# Designing a minibinder against TlpA

The target is a TlpA family protein disulfide reductase from Actinomycetes.

Target sequence: MSDARGRRATARGPLAGITVPCLGAPGTVDLAAALAGRPALLNVWASWCTPCREEIPVLNAYAELPDAVPVVGIDVRDDATSALGLLADLDTRYPSVVDTRGTLWAALQVPNAIPASYVLRPDGSIRRVASPMVFTDPGEVARTVQRYLAEP

Starting binder: NDDADRRLLRRFRRFARYARRYARELRRLARREDPDDPFVQFLLAHLLAIRRVVRRLRREIRRRLRRR

Predicted complex (target, then binder):
């Protein structure tokens, strides 16, 4: 059984077993394992994506709310220098991984357009946020996350 | 040239500030959570990546000063 009282809970769902680089770092992370047993908001973005650039400050503000779930960015089809530059410009304090090989893109079935957001549920299941397409307010993020977490 | 050097210095200062603010948030979270928590470790990896950029920019600044 889990030796760390669920700290190393087994990752389940479509992201299980996928490792990706941390943005700008030489190391990798198993995102599903890092988030196992907890809810999260996943946001697919790129530094060249104008609506992503407008959305990130909203997600950053949400992430600082006391009841916020962890937020993780998934940088796609991007240059690491440009991506880190944008995060620095926006003072983004939640982490991102980089989907350099497209494995998260495929597992999440990301649509043709970004940004795209996903609610990770504690059991490892994932819900794509269908509405809104782009978040404009931290309260909207909070309500949306809770709606998808309350689904059966 | 001088404009490029000024842009490099501004970029360095921006990343240095970002690293400080990110580290402050990480320390706040680590006090409330288990520091061995995989999510805390993930945040630490991101901070180290930002610090790597700071070091790279510092080296570039020093290199340009030597050529002058």
């Amino acid at each position: 059984m889990s030796d760390a009282r669920g700290r190393r809970a087994t990752a389940r769902g479509p992201l299980a077993g996928i490792t990706v680089p941390c943005l700008g770092a030489p190391g990798t992370v198993d995102l599903a394992a890092a988030l196992a047993g907890r809810p999260a908001l996943l946001n697919v973005w790129a530094s060249w994506c104008t609506p992503c650039r407008e959305e990130i400050p909203v997600l950053n503000a949400y992430a600082e709310l006391p009841d916020a779930v962890p937020v993780v960015g998934i940088d796609v089809r991007d240059d690491a220098t440009s991506a880190l530059g944008l995060l620095a410009d926006l003072d983004t304090r939640y982490p991102s991984v980089v989907d350099t090989r497209g494995t998260l893109w495929a597992a999440l079935q990301v649509p043709n357009a970004i940004p795209a957001s996903y609610v990770l549920r504690p059991d490892g299941s994932i819900r794509r946020v269908a509405s809104p397409m782009v978040f404009t307010d931290p309260g909207e993020v909070a309500r949306t996350v809770q709606r998808y977490l309350a689904e059966p | 040239n001088d404009d490029a050097d000024r842009r490099l210095l501004r970029r360095f200062r921006r990343f240095a500030r970002y690293a400080r603010r990110y580290a402050r948030e990480l320390r706040r979270l680590a006090r409330r959570e288990d520091p061995d928590d995989p999510f805390v470790q993930f945040l630490l990896a991101h901070l180290l990546a930002i610090r790597r950029v700071v070091r790279r920019l510092r080296r570039e600044i020093r290199r340009r000063l030597r050529r002058r």

All structures here are computed, and the effect of each sequence change is inferred from those predictions rather than measured.

## 1. A49G

Q: Binder A49, in helix 2, rests against target loop residues G24 and A25. Is the A49G mutant likely to gain or lose affinity?

A: Likely to lose it. Glycine only grazes those residues, and binder A45 loses contact with target C22. The methyl group probably provides useful packing. The starting design remains the incumbent, the best so far.

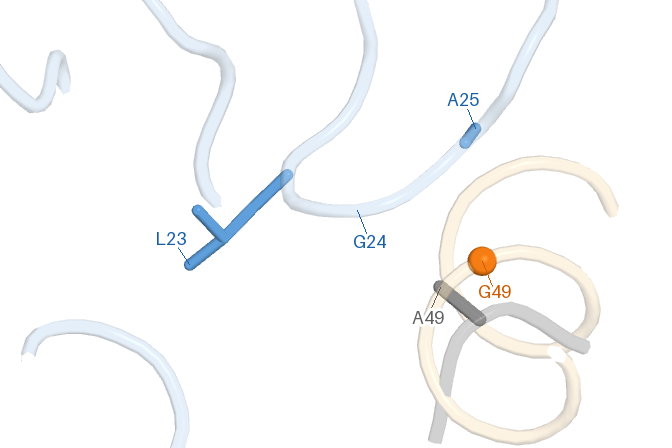
A49G beside target L23, G24 and A25, with the old side chain gray, the new one orange and target residues blue. Dashes in these pictures mark polar contacts in a single prediction; only those that persist from model to model count as bonds in the text.

## 2. E25W

Q: Binder E25, in helix 1, lies against target R93 and near the like charge of target E64. What happens to predicted binding with E25W?

A: It stays about the same, so the incumbent stands. Tryptophan keeps the R93 contact and hydrogen-bonds to E64. Its bulk may offset any benefit from removing the repulsion.

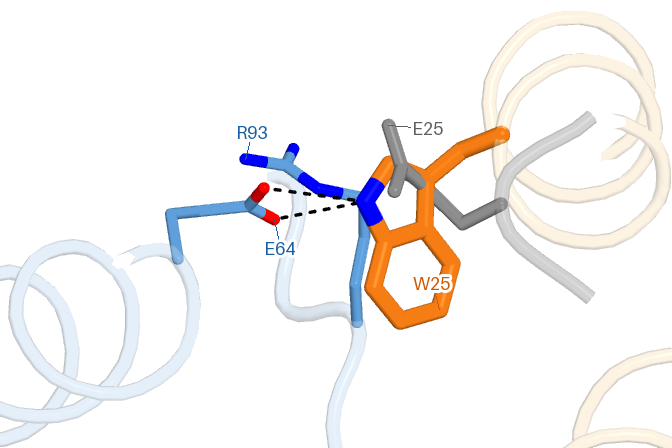
E25W with target E64 and R93.

## 3. D37N

Q: Binder D37, in the loop between the helices, forms a salt bridge with target R38. What does D37N do to predicted affinity?

A: Nothing meaningful, and D37 stays. Asparagine hydrogen-bonds to R38, suggesting that a neutral polar partner is enough.

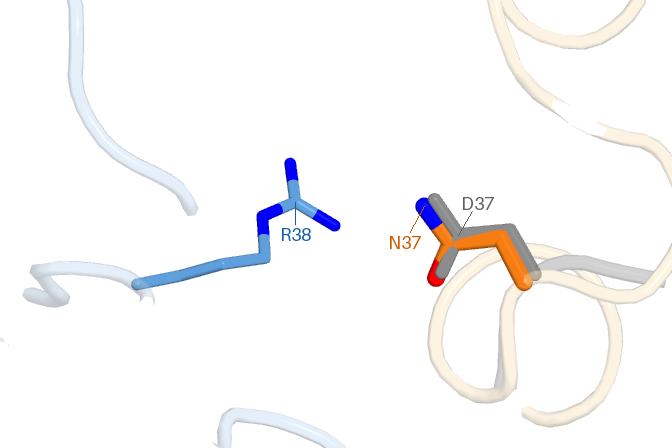
D37N with target R38.

## 4. E25A

Q: Binder E25 still touches target R93, close to target E64. Compared with the incumbent, does E25A improve predicted binding?

A: Yes, greatly, and this mutant becomes the incumbent. Alanine retains the R93 contact with no charge to oppose E64. Binder R21 now packs against target D91, although binder R28 nears the like-charged R93 and binder A45 loses target C22. Since tryptophan also removed the charge without a gain, small size probably matters too.

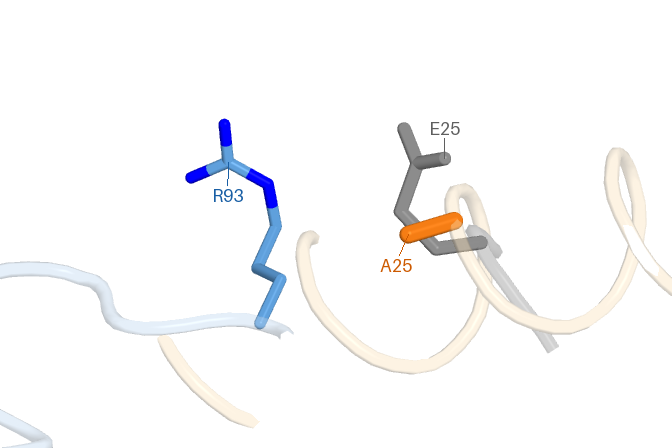
E25A with target R93.

## 5. F15L

Q: Binder F15, in helix 1, covers L84, G85 and A88 on a target helix. Is F15L a predicted improvement over the incumbent?

A: No, it is a large step backward. Of those three, leucine reaches only L84. New contacts from binder R11 to target T81 and binder V53 to target L84 do not compensate. A flat ring probably suits the shallow surface left by glycine and alanine.

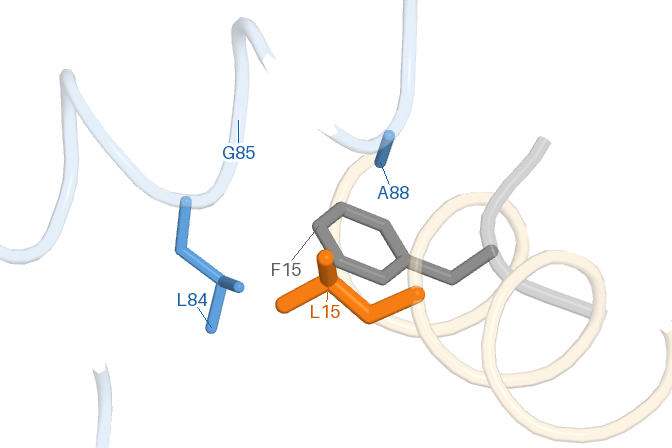
F15L with target L84, G85 and A88.

## 6. F15I

Q: Isoleucine is another hydrophobic replacement for binder F15, which spans target L84, G85 and A88. Is F15I likely to gain or lose affinity?

A: Likely to lose a great deal. Isoleucine holds only G85, and although binder V53 picks up L84, binder R14 loses A88. Hydrophobicity without the ring's breadth again seems insufficient, and F15 stays.

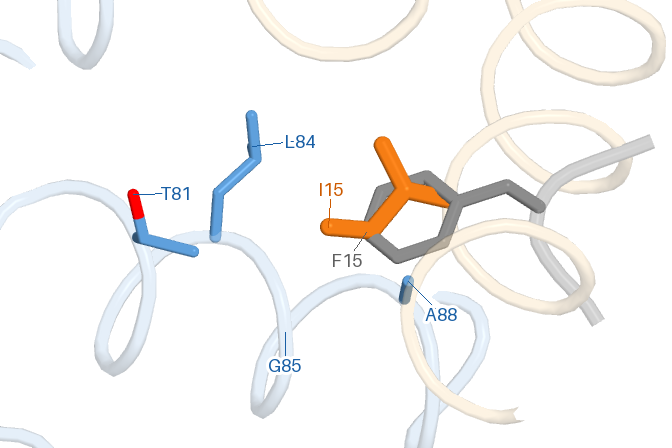
F15I with target T81, L84, G85 and A88.

## 7. F39Y

Q: Binder F39, early in helix 2, sits against target L35, P70 and P95. What happens to modelled binding with F39Y?

A: It barely moves, and the incumbent stands. Tyrosine gives up L35 but keeps both prolines and hydrogen-bonds to the backbone of target V71. The hydroxyl seems to be tolerated because it finds a partner.

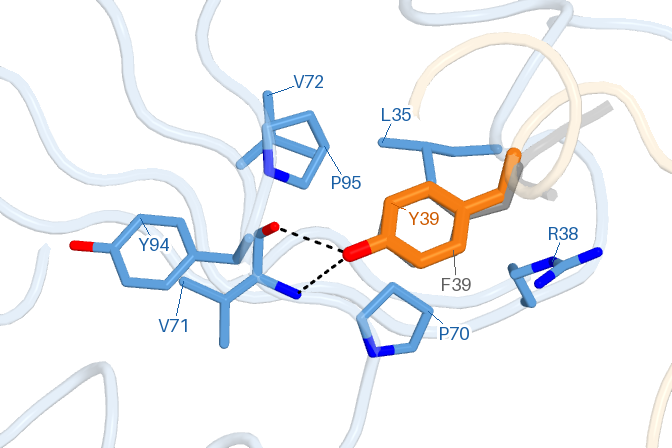
F39Y among target L35, R38, P70, V71, V72, Y94 and P95.

## 8. F42Y

Q: Binder F42, in helix 2, nestles among target C22, V29, V72, P95, S96 and V97. What does F42Y do to predicted affinity?

A: It lowers it sharply, so F42 stays. The mutant's placement on the target is too uncertain for its contacts to be read. Plausibly, this mostly nonpolar pocket has neither room nor a partner for a hydroxyl.

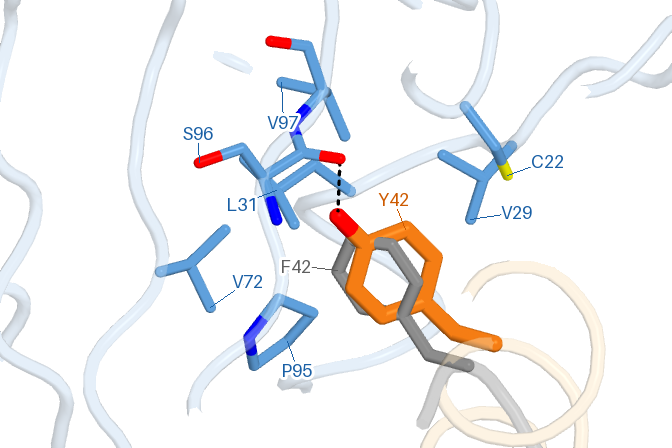
F42Y with target C22, V29, L31, V72, P95, S96 and V97.

## 9. D37E

Q: Binder D37 pairs with target R38 from the loop. Does the longer acid of D37E improve predicted binding?

A: No, it is on a par, and D37 stays. Glutamate bridges to target R8 as well as R38, and binder E33 also pairs with R38, while binder L43 loses target Y94. Extra salt bridges may add little here because water competes for the charges.

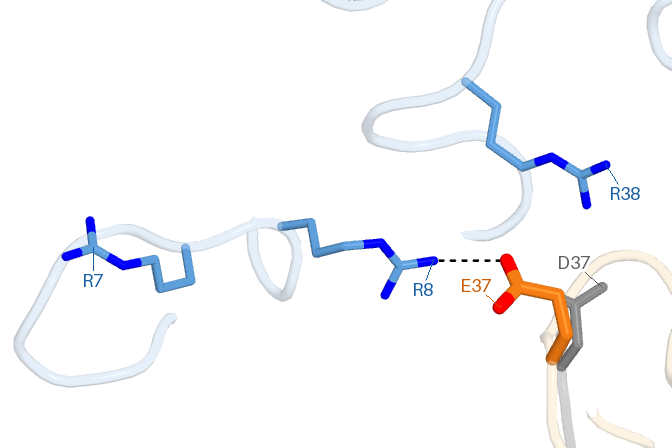
D37E with target R7, R8 and R38.

## 10. F39L

Q: The ring of binder F39 touches target L35, P70 and P95. Is F39L expected to improve on the incumbent?

A: No, it is a step backward. Leucine keeps P70 and meets target R38, but loses L35 and P95. Since tyrosine was tolerated, an aromatic ring spanning both prolines is probably what counts.

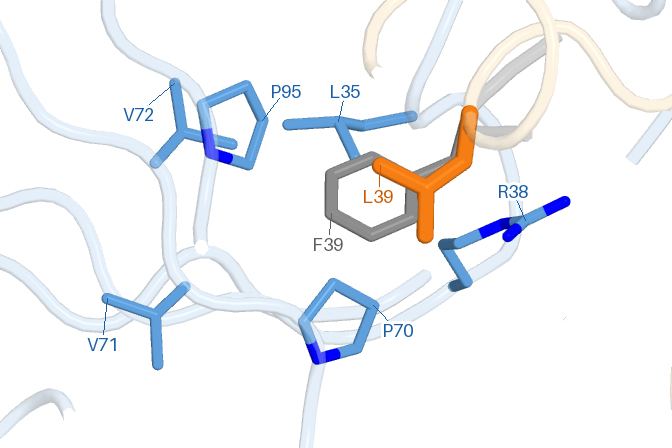
F39L among target L35, R38, P70, V71, V72 and P95.

## 11. Y18A

Q: Binder Y18, in helix 1, contacts target L87, A88, D91 and T92, and hydrogen-bonds to the T92 backbone. Is Y18A likely to gain or lose affinity?

A: Likely to lose heavily. Alanine only brushes target G85 and A88, and the binder shifts. Despite new contacts elsewhere, binder R14 and R21 lose their packing against target A88, D89 and D91. Tyrosine appears to anchor this helix, and it stays.

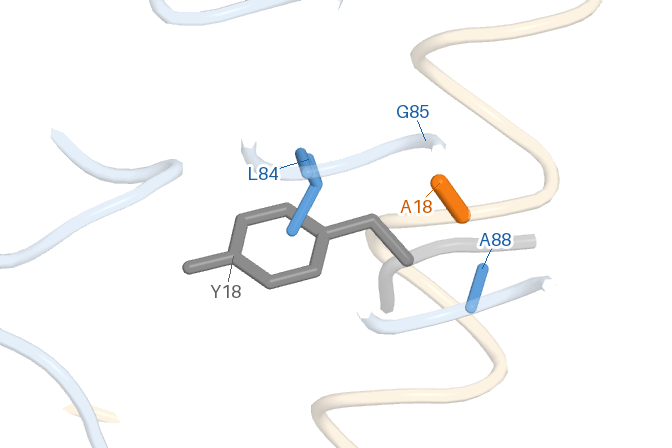
Y18A with target L84, G85 and A88, the old binder laid onto the new pose.

## 12. L43T

Q: Binder L43, in helix 2, leans on target loop residues Y94 and P95. What happens to predicted binding with L43T?

A: It increases, making E25A/L43T the incumbent. Threonine touches only P95, but other binder residues gain: Y22 reaches target Y94, F39 reaches target V72, and H46 hydrogen-bonds to the backbone of target S96. The smaller side chain may let its neighbors settle closer.

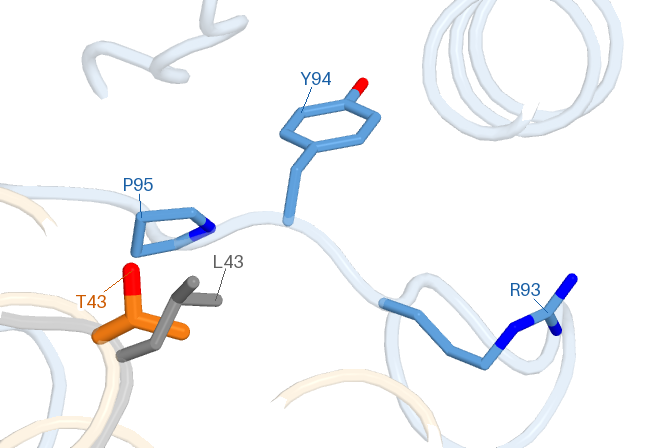
L43T with target R93, Y94 and P95.

## 13. Y18R

Q: Binder Y18 lies across target L87, A88, D91 and T92, bonded to the T92 backbone. What does Y18R do to computed affinity?

A: It lowers it greatly. Arginine touches A88 and turns to target D89, forming a salt bridge and a backbone hydrogen bond. The binder shifts, and its H46 trades the bond to target S96 for one to target L23. As with alanine, losing the ring and its T92 bond probably unseats the helix.

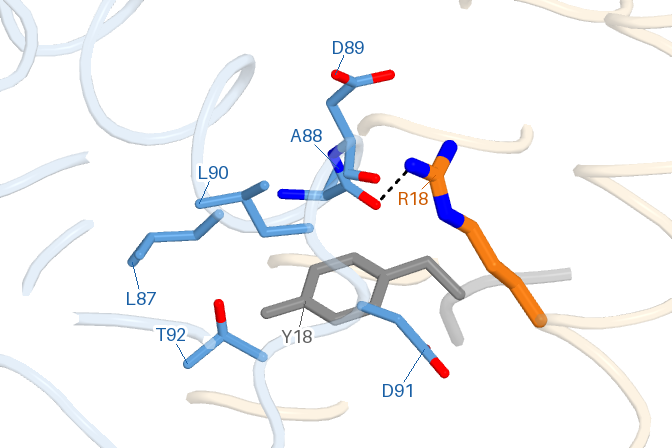
Y18R with target L87, A88, D89, L90, D91 and T92.

## 14. F15M

Q: Binder F15 still covers target L84, G85 and A88. Does the flexible side chain of F15M improve predicted binding?

A: No, it declines. Methionine keeps only A88, while binder T43 and H46 let go of target P95 and S96, respectively. Like leucine and isoleucine, it apparently cannot cover the patch as the ring does.

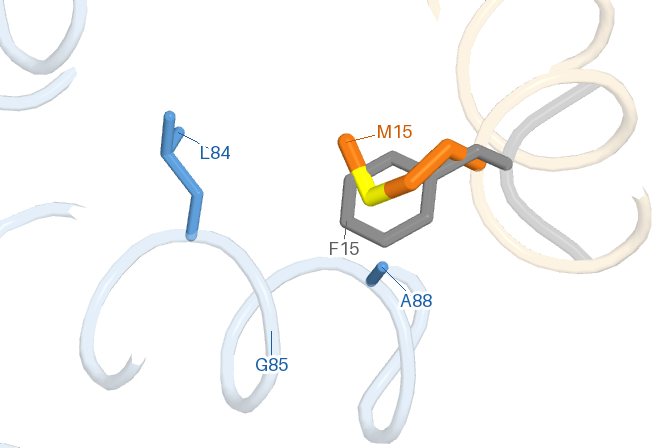
F15M with target L84, G85 and A88.

## 15. A45G

Q: Binder A45, in helix 2, now only skims target C22 and A25. Is A45G a predicted improvement over the incumbent?

A: No, it is on par, and A45 stays. Glycine remains in faint contact with target A25. This methyl group probably had little packing to lose, unlike that of binder A49.

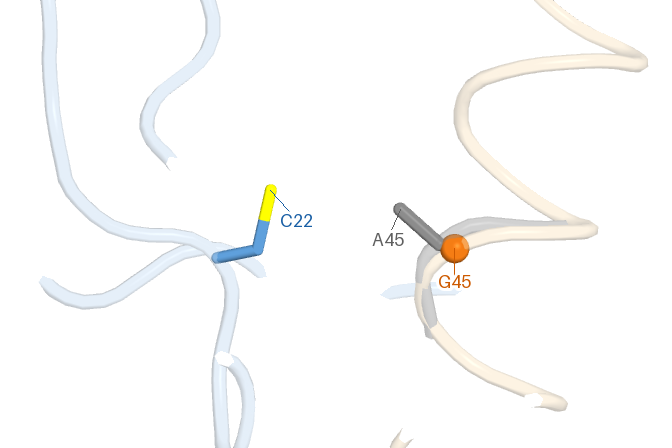
A45G with target C22.

## 16. R14G

Q: Binder R14, in helix 1, rests on target D89 and forms a salt bridge with it. Is R14G likely to gain or lose affinity?

A: Likely neither, so the incumbent stands. Glycine makes no lasting contact with the target, suggesting that this salt bridge contributes little.

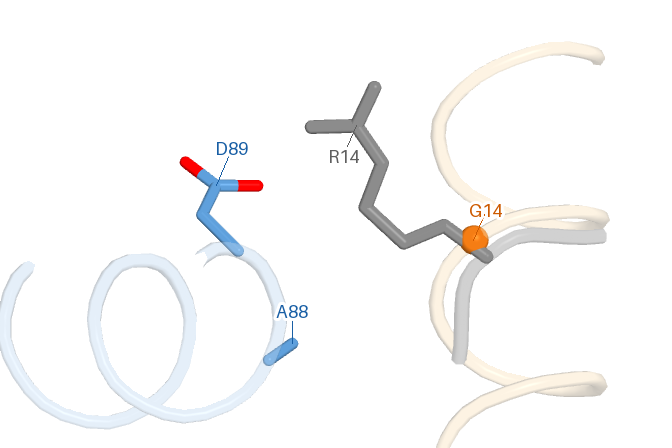
R14G with target A88 and D89.

## 17. R28H

Q: Binder R28, in helix 1, pairs with target E64 but lies near the like charge of target R93. What happens to predicted binding with R28H?

A: It holds about level, and R28 stays. Histidine has no persistent target contact. Losing an attraction and a repulsion together may roughly cancel out.

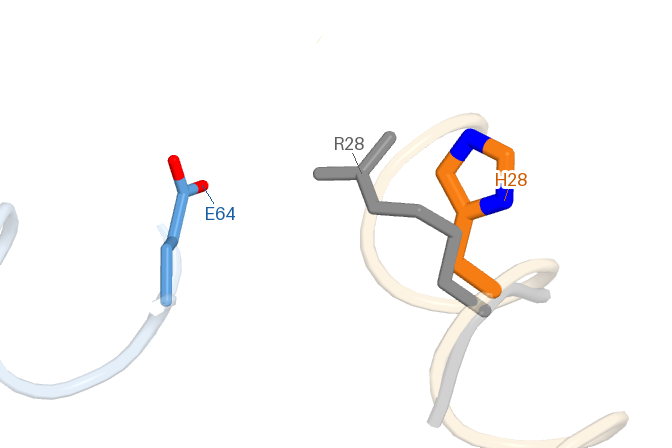
R28H with target E64.

## What this target wants from a binder

The best design is E25A/L43T, predicted to bind far better than the start, with a confidently modelled interface.

Final binder: NDDADRRLLRRFRRFARYARRYARALRRLARREDPDDPFVQFTLAHLLAIRRVVRRLRREIRRRLRRR

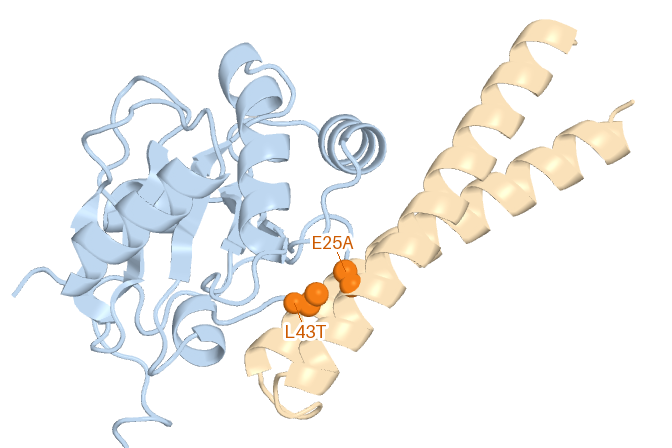
The final complex, with the target pale blue, the binder pale orange and the side chains that differ from the start as orange spheres.

The predictions favor an interface carried by aromatic binder residues. In helix 1, F15 covers target L84, G85 and A88, while Y18 combines packing with a hydrogen bond to the target's T92 backbone. In helix 2, F42 fills the pocket around target V72, P95 and V97, and position 39 takes phenylalanine or tyrosine against target P70 and P95.

Around these anchors, the predictions favor small binder side chains: alanine at 25 near target E64 and R93, threonine at 43 beside target P95, and alanine at 49 against the target's G24 loop. The salt bridges from binder positions 14, 28 and 37 each look dispensable, as does the methyl group at 45.

In the binder, the models argue against aliphatic replacements at 15 and 39, alanine or arginine at 18, a hydroxyl on the ring at 42, and glycine at 49. At 25, both glutamate and bulky tryptophan are predicted to fall well short of alanine.